# Antibody variants against small ribosomal subunit protein uS4

An arginine projecting from a helix marked the site on the target, small ribosomal subunit protein uS4. In the starting antibody Fv, acidic side chains from both the heavy chain (HC) and the light chain (LC) converged on it.

Target sequence: MTLSKMRRTARILLTLPENHPRRLLEGSAIMRRCHEYGFLDDEKDKLDYVLSLTVPDILERRLQTIVFRAGLAKSIHHARVLIQQRHIAVAKQIVTIPSFIVRVSSERHIAFADASPFGNGRPGRVKRVRRNATKKKTDGGDDE

Starting design: VH: EVTLKESGPALVKPTQTLTLTCTFSGFPFSKPGEEIGWIRQPPGKALEWLANIWSNGRKNYNPSLKNRLTISKDTSKNQVVLTMTNMDPVDTATYYCARWDLPNGAVWGQGTMVTVSS VL: DIQMTQSPSSLSASVGDRVTITCLASEDIDGFLAWYQQKPGKAPKLLIYAADKLQSGVPSRFSGSGSGTDYTLTISSLQPEDFATYYCQQYFTDVDTFGGGTKVEIK

Modelled complex:
Amino acid sequence: MTLSKMRRTARILLTLPENHPRRLLEGSAIMRRCHEYGFLDDEKDKLDYVLSLTVPDILERRLQTIVFRAGLAKSIHHARVLIQQRHIAVAKQIVTIPSFIVRVSSERHIAFADASPFGNGRPGRVKRVRRNATKKKTDGGDDE
Amino acid sequence: EVTLKESGPALVKPTQTLTLTCTFSGFPFSKPGEEIGWIRQPPGKALEWLANIWSNGRKNYNPSLKNRLTISKDTSKNQVVLTMTNMDPVDTATYYCARWDLPNGAVWGQGTMVTVSS
Amino acid sequence: DIQMTQSPSSLSASVGDRVTITCLASEDIDGFLAWYQQKPGKAPKLLIYAADKLQSGVPSRFSGSGSGTDYTLTISSLQPEDFATYYCQQYFTDVDTFGGGTKVEIK
């Protein structure tokens, strides 16, 4: 469901009485979706808030934006590169689409992919890379 | 510097409601993946998670305690508040708040001891 | 919710010993596991996140390993400042779960 479709549906539902069955059912579904994807903070629980959503509100939920704001990347451009090069996983699934919309519940599971040089590696490679990556992280080169 | 500080009463009588405030600084609590949560530890016992709240206002509660817990935030005051109803002596513990940062795990407050007795 | 079984519940070791602590999850947690150190009277301190990633500022003698349901914290050469209680925590689900703790005492 696109931003335009959400706004249009919200406008239609807001013309109905507050206790109208359609407004209650469909309005709750829109609000649940907006909260699930983080387009609206959970305390913003009125259907009216959907009408004030903007394109930037949607764009803030892109994987590239989340990766940058979480500190895994130094810029949005860097985040796009990392994602496209298969360095980023969401819940252990590699995601290569920078515009992927991240659910709030998935945010704690964004990390470097296990196969990535940044993610500390593959089984055989892990023994060598683990020692070097631990030394690098201890020296603070990547994160300091 | 990210800091969190717990405040609230040191002594609560059985059946009363406990209100704890976590005052935080060094971050605006608006970052995706940021969570502030409450964890308690009875004297000499293990850590027990109570509740957390995301920067977007989503809340989760320990299922065994969910009937007694309410968590909320006021980002204009840099505060997260936990309310726990119907306190019992078994709820005597040190209560911590902690912030989770997406790639790096948690930063904890110093904790506040709450004793429940008559 | 996911149960975390931590073992041993306590151990005694000498300075220089290699110490191993294990954490068993009741379900696959995909490596979303953290290790904490807690000294008496202090809040827990994060050591390891994502099962095997060392937190900045933590000595390299600490390491984590494991996958699926089985996870291990290793201290390669125990130091006097390492006596503490250690906890694992899964953060795979929205309901966080801690292990019961392992108290490490220095002989």

All structures and binding effects described here were computed rather than measured. Binder residues carry an HC or LC label, and unlabelled residues belong to the target. Numbering runs sequentially along each chain and follows no antibody scheme. Each variant was built on, and compared with, the best design so far, called the reference.

## CDR-H1 and CDR-L1

Variant 1 combined aspartate in place of HC Glu35 with arginine in place of LC Phe32. The glutamate had formed a salt bridge with the central arginine, Arg108, and the phenylalanine had rested against Ala91, Lys92 and His109. The pair likely left predicted complex formation unaffected and was not kept. HC Asp35 preserved the salt bridge, while LC Arg32 still lay against Lys92 and His109, despite bringing a positive charge close to the lysine. Elsewhere, HC Arg58 lost its hydrogen bond to the His35 backbone.

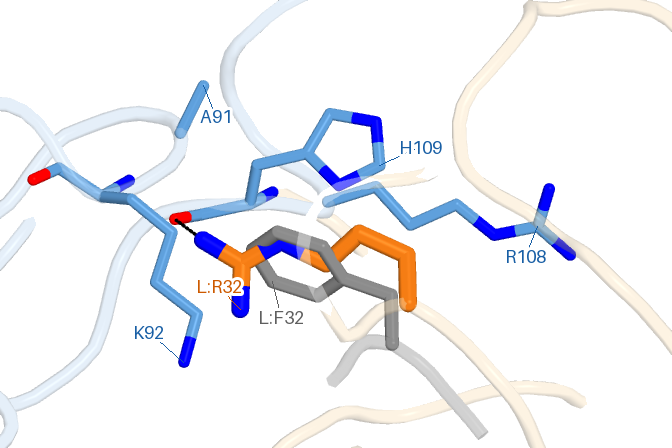
Arginine (orange) in place of LC Phe32 (gray), with target Ala91, Lys92, Arg108 and His109 in blue. Here and below, any dashes link polar atoms that lie close in one sampled model; the text goes by what most predictions agree on, which may be fewer bonds.

Variant 2 put tyrosine in place of LC Phe32, adding a hydroxyl to the ring that touched Ala91, Lys92 and His109. The predicted effect was unfavorable for binding, so phenylalanine stayed. The complex could not be modelled reliably enough to assign new contacts. One possibility was that this spot had no room for a longer rigid side chain.

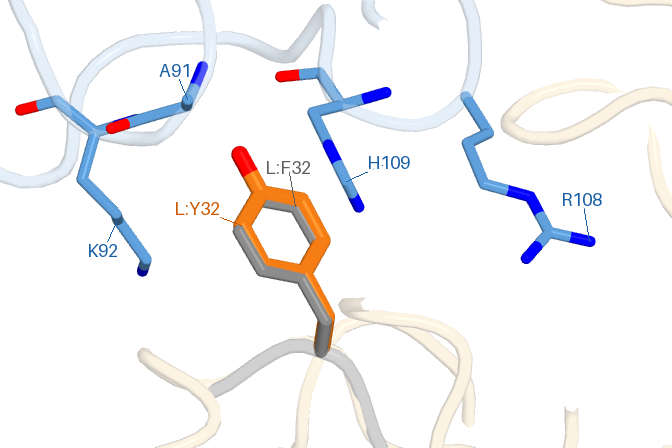
Tyrosine in place of LC Phe32, overlaid on the reference pose beside target Ala91, Lys92, Arg108 and His109.

## The CDR-H2 edge

Variant 3 had phenylalanine in place of HC Ser55, which had made no lasting contact with the target. By prediction, it probably bound less strongly than the reference, and it was set aside. Its placement on the target was uncertain, and the contacts offered no explanation for the loss.

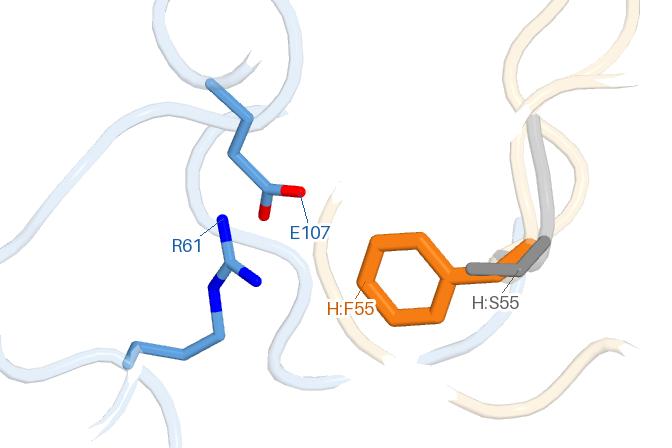
Phenylalanine in place of HC Ser55, shown with target Arg61 and Glu107.

Variant 4 carried threonine in place of HC Arg58, which had hydrogen-bonded to the His35 backbone and leaned on Val104. Binding was expected to be weaker than the reference's, and the edit was dropped. No dependable binding geometry emerged, but threonine was plausibly too short to span the distance that arginine covered.

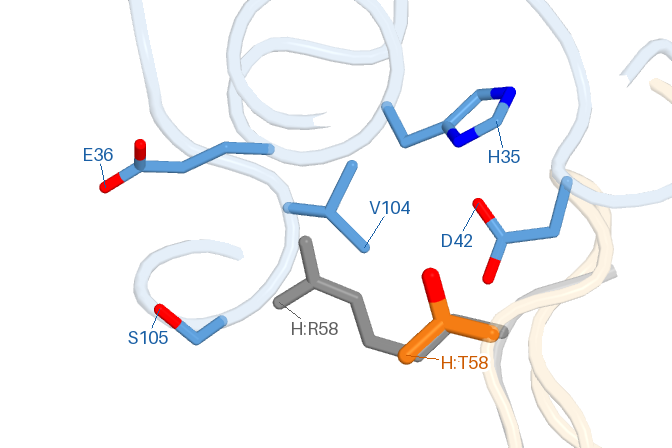
Threonine in place of HC Arg58, overlaid on the reference pose with target His35, Glu36, Asp42, Val104 and Ser105.

Variant 5 put leucine in place of HC Arg58, the same neighbor of His35 and Val104. This edit likely disfavored complex formation in the model, and arginine was retained. Again the new contacts could not be established. Leucine is larger and more hydrophobic than threonine, so the result suggested that nonpolar bulk could not stand in for arginine's reach or charge.

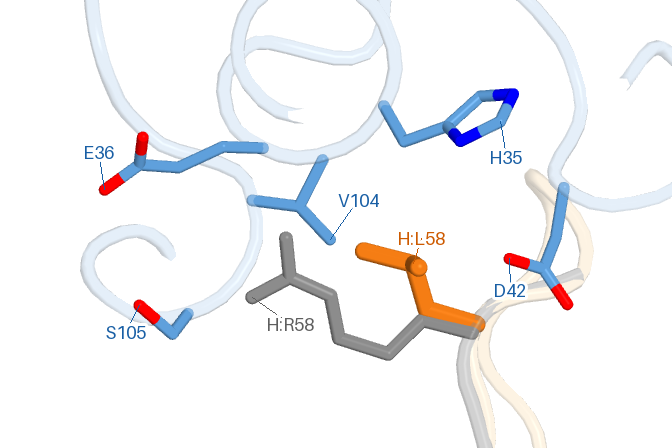
Leucine in place of HC Arg58, shown with target His35, Glu36, Asp42, Val104 and Ser105.

## The light-chain face

Variant 6 had lysine in place of LC Asp30, a CDR-L1 residue that had sat against Lys92. The computed effect was favorable for binding, and this variant became the reference. LC Lys30 only grazed Lys92, and HC Arg58 lost its hydrogen bond to His35. These contacts did not explain the gain, and simple charge pairing would have favored the aspartate.

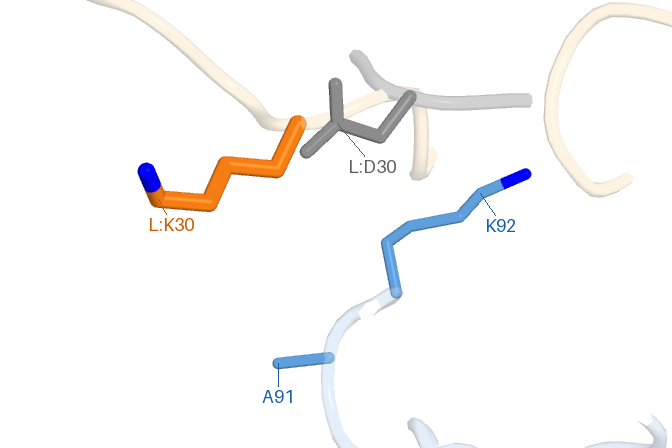
Lysine in place of LC Asp30, beside target Ala91 and Lys92.

Variant 7 carried phenylalanine in place of LC Tyr91, whose backbone in CDR-L3 had hydrogen-bonded to Arg108 and His109. As modelled, it probably bound about as strongly as the reference, which stayed unchanged. LC Phe91 kept the bond to His109 but not the one to Arg108, and HC Asn56 came to rest on Val104. The hydroxyl appeared dispensable, as might be expected of a residue bonding through its main chain.

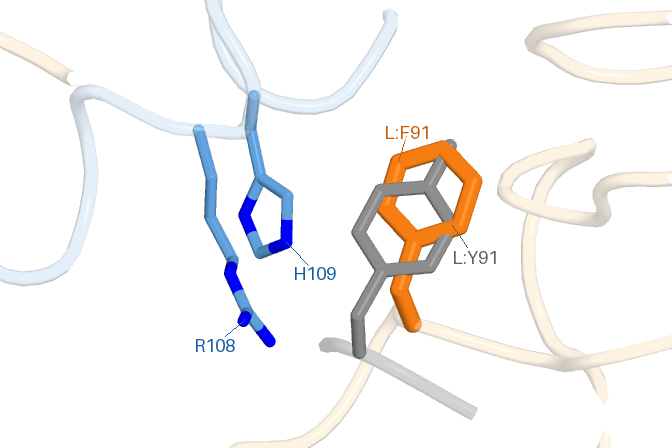
Phenylalanine in place of LC Tyr91, beside target Arg108 and His109.

Variant 8 combined phenylalanine in place of LC Tyr49 with tyrosine in place of LC Phe92. The framework tyrosine had no consistent target contact, whereas LC Phe92 had met His109 through both packing and a backbone hydrogen bond. Binding was expected to be on par with the reference's, and neither edit was kept. LC Phe49 likewise found no steady partner, and LC Tyr92 only brushed His109, a loosening that seemed to cost little in this combination.

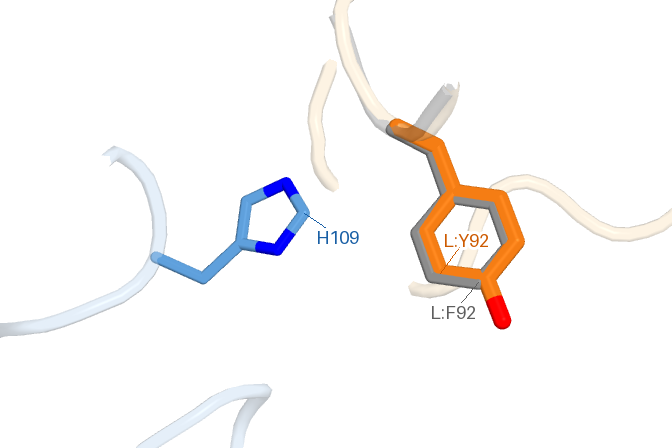
Tyrosine in place of LC Phe92 beside target His109, with the reference binder overlaid on the variant's pose.

Variant 9 put lysine in place of LC Asp94, which had made glancing contact with Ser105 and Arg108. The edit likely disfavored predicted complex formation and was discarded. LC Lys94 held no stable contact, and the binder shifted on the target. Reversing a charge so near Arg108 may have turned attraction into repulsion, since charges interact without having to touch.

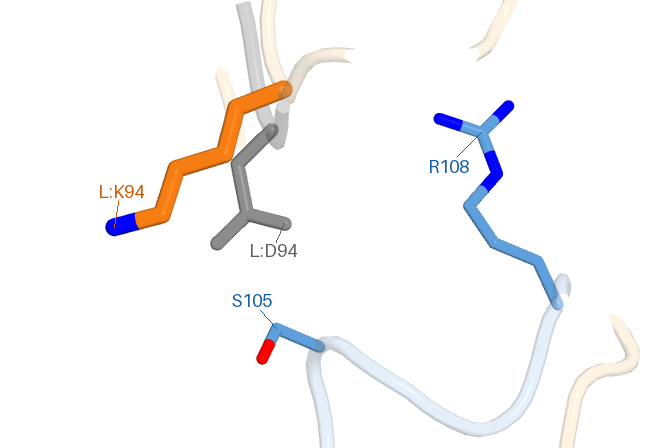
Lysine in place of LC Asp94, shown with target Ser105 and Arg108.

Variant 10 had valine in place of LC Phe32, whose ring still lay against Ala91, Lys92 and His109. The predicted effect was strongly favorable for binding, making this the new reference. LC Val32 touched Ala91 and His109 but no longer Lys92, which gained a hydrogen bond to the backbone of LC Ala50. Both HC Glu35 and HC Trp100 now pressed against Arg108. A compact hydrophobic side chain may have let the two chains settle closer to the target than phenylalanine, tyrosine or arginine allowed.

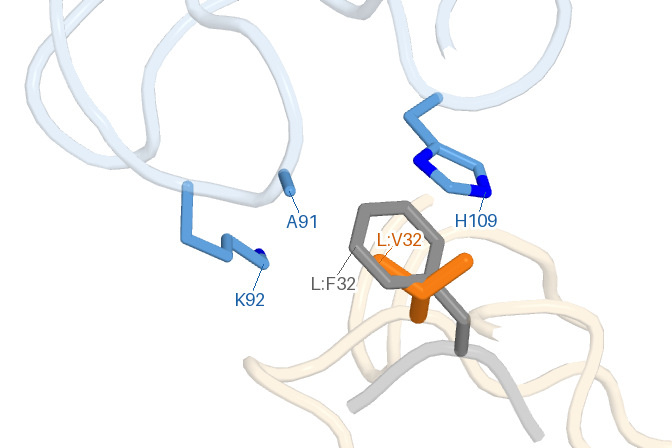
Valine in place of LC Phe32, beside target Ala91, Lys92 and His109.

Variant 11 carried aspartate in place of both LC Lys30 and LC Lys53. The former had only skimmed Ala91 and Lys92. The latter, in CDR-L2, had lain against Phe112, hydrogen-bonded to its backbone and formed a salt bridge with Asp114, though it also sat near the like charge of Lys92. By prediction, the variant probably bound far less strongly, and both lysines stayed. No reliable model of its contacts was obtained. An acid at LC position 53 could have repelled Asp114, but the other edit undid variant 6, so the loss could not be assigned to either alone.

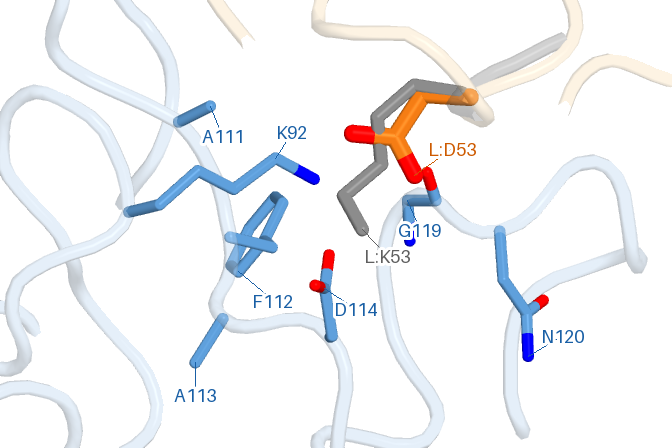
Aspartate in place of LC Lys53, overlaid on the reference pose with target residues including Lys92, Phe112, Asp114 and Asn120.

## Around Arg108 and its flanks

Variant 12 combined leucine in place of HC Glu35 with tyrosine in place of HC Leu102. The glutamate had both packed against Arg108 and formed a salt bridge with it, while the CDR-H3 leucine had touched Ala70 and Arg108. Binding was expected to be stronger than the reference's, and both edits were carried forward. Each new side chain lay against Arg108, while HC Trp100 lost its contact there. With LC Asp96 still pairing with the arginine's charge, nonpolar and aromatic packing may have been worth more than the lost salt bridge. Neither edit was tested alone.

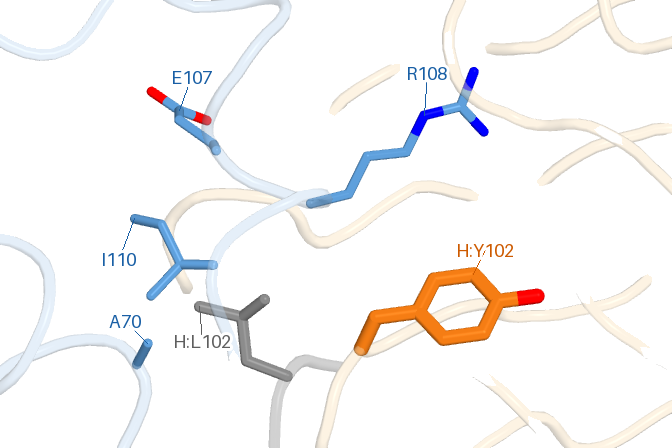
Tyrosine in place of HC Leu102, shown with target Ala70, Glu107, Arg108 and Ile110.

Variant 13 had tyrosine in place of LC Phe92 as its only edit. The phenylalanine had rested on His109 and bonded to it through the backbone. The edit likely left modelled complex formation unaffected and was not adopted. LC Tyr92 preserved both interactions, so its hydroxyl apparently added nothing, in line with variant 8.

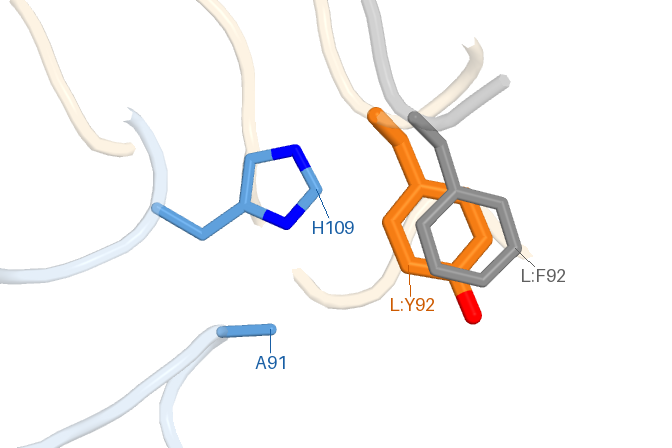
Tyrosine in place of LC Phe92, beside target Ala91 and His109.

Variant 14 combined glutamate in place of LC Gly31 with glutamine in place of LC Tyr91. The glycine had scarcely reached Lys92, while the tyrosine had lain against Arg108 and made a backbone hydrogen bond to His109. The computed effect was strongly unfavorable for binding, and both edits were dropped.

LC Glu31 gained packing and a salt bridge with Lys92, the LC Gln91 backbone bonded to Arg108 and His109, and HC Tyr102 reached His109. However, the binder moved, separating HC Pro103 from Leu72 and breaking the hydrogen bonds from HC Asn104 to Ala70 and from LC Lys53 to Phe112. These wider losses probably outweighed the local gains, though either edit could have caused the shift.

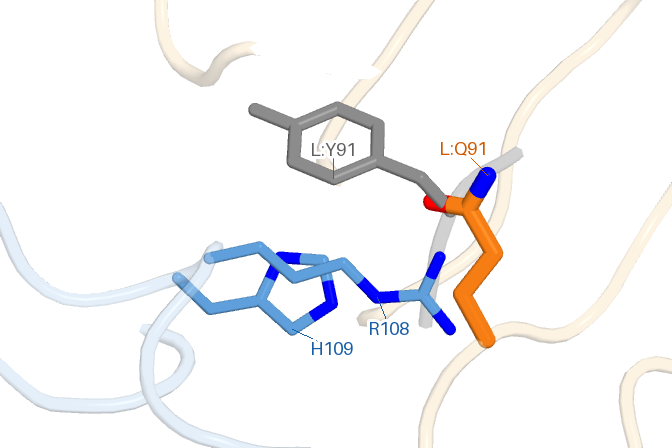
Glutamine in place of LC Tyr91, beside target Arg108 and His109.

Variant 15 put tyrosine in place of HC Arg58, which in this reference had bonded to the His35 backbone, touched Val104 and formed a salt bridge with Asp42. As modelled, the variant probably bound less strongly, so arginine stayed. HC Tyr58 kept only the Val104 contact, and HC Asn104 lost its bond to Ala70. Like threonine and leucine, tyrosine lacks a long, positively charged arm. That seemed a likelier cause than the His35 bond alone, which variants 1 and 6 had lost without a net penalty.

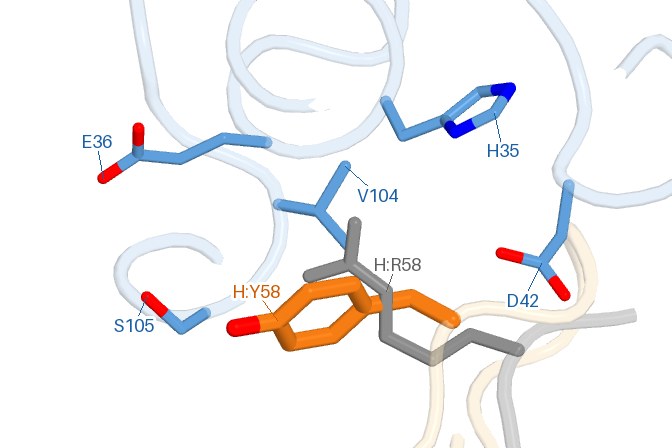
Tyrosine in place of HC Arg58, shown with target His35, Glu36, Asp42, Val104 and Ser105.

## The whole interface

Variant 12 was the best design overall, with a confidently modelled interface and predicted binding far better than the start's. It carried lysine in place of LC Asp30, valine in place of LC Phe32, leucine in place of HC Glu35 and tyrosine in place of HC Leu102.

Final design: VH: EVTLKESGPALVKPTQTLTLTCTFSGFPFSKPGELIGWIRQPPGKALEWLANIWSNGRKNYNPSLKNRLTISKDTSKNQVVLTMTNMDPVDTATYYCARWDYPNGAVWGQGTMVTVSS VL: DIQMTQSPSSLSASVGDRVTITCLASEDIKGVLAWYQQKPGKAPKLLIYAADKLQSGVPSRFSGSGSGTDYTLTISSLQPEDFATYYCQQYFTDVDTFGGGTKVEIK

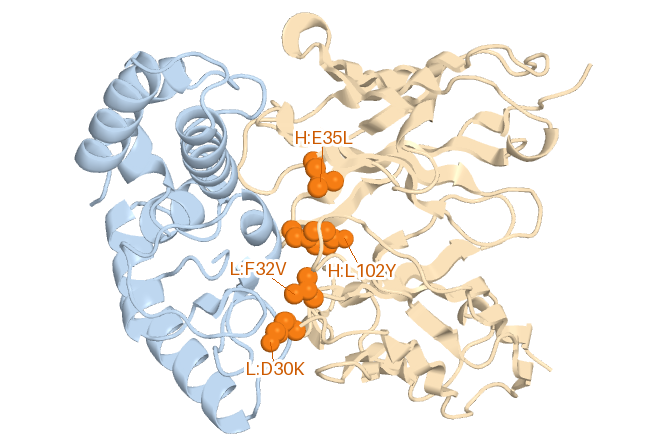
The final complex, with the target in pale blue, the binder in pale orange and the side chains that differ from the start as orange spheres.

The predictions favored a binder that surrounded Arg108 with hydrophobic and aromatic side chains (HC Leu35, HC Trp54, HC Tyr102 and LC Tyr91) while LC Asp96 met its charge. The backbone of LC positions 91 to 93 held Arg108 and His109, and either phenylalanine or tyrosine served at LC positions 91 and 92. Beside Ala91 and His109, a small hydrophobic residue did best at LC position 32, and lysine was preferred to aspartate at LC position 30. On the flanks, the favored design used long basic side chains, with HC Arg58 reaching Asp42 and LC Lys53 reaching Asp114.

The predictions argued against tyrosine at LC position 32, phenylalanine at HC position 55, uncharged replacements for HC Arg58 and lysine at LC position 94. They also strongly disfavored two pairs of edits: aspartates at LC positions 30 and 53, and glutamate at LC position 31 together with glutamine at LC position 91.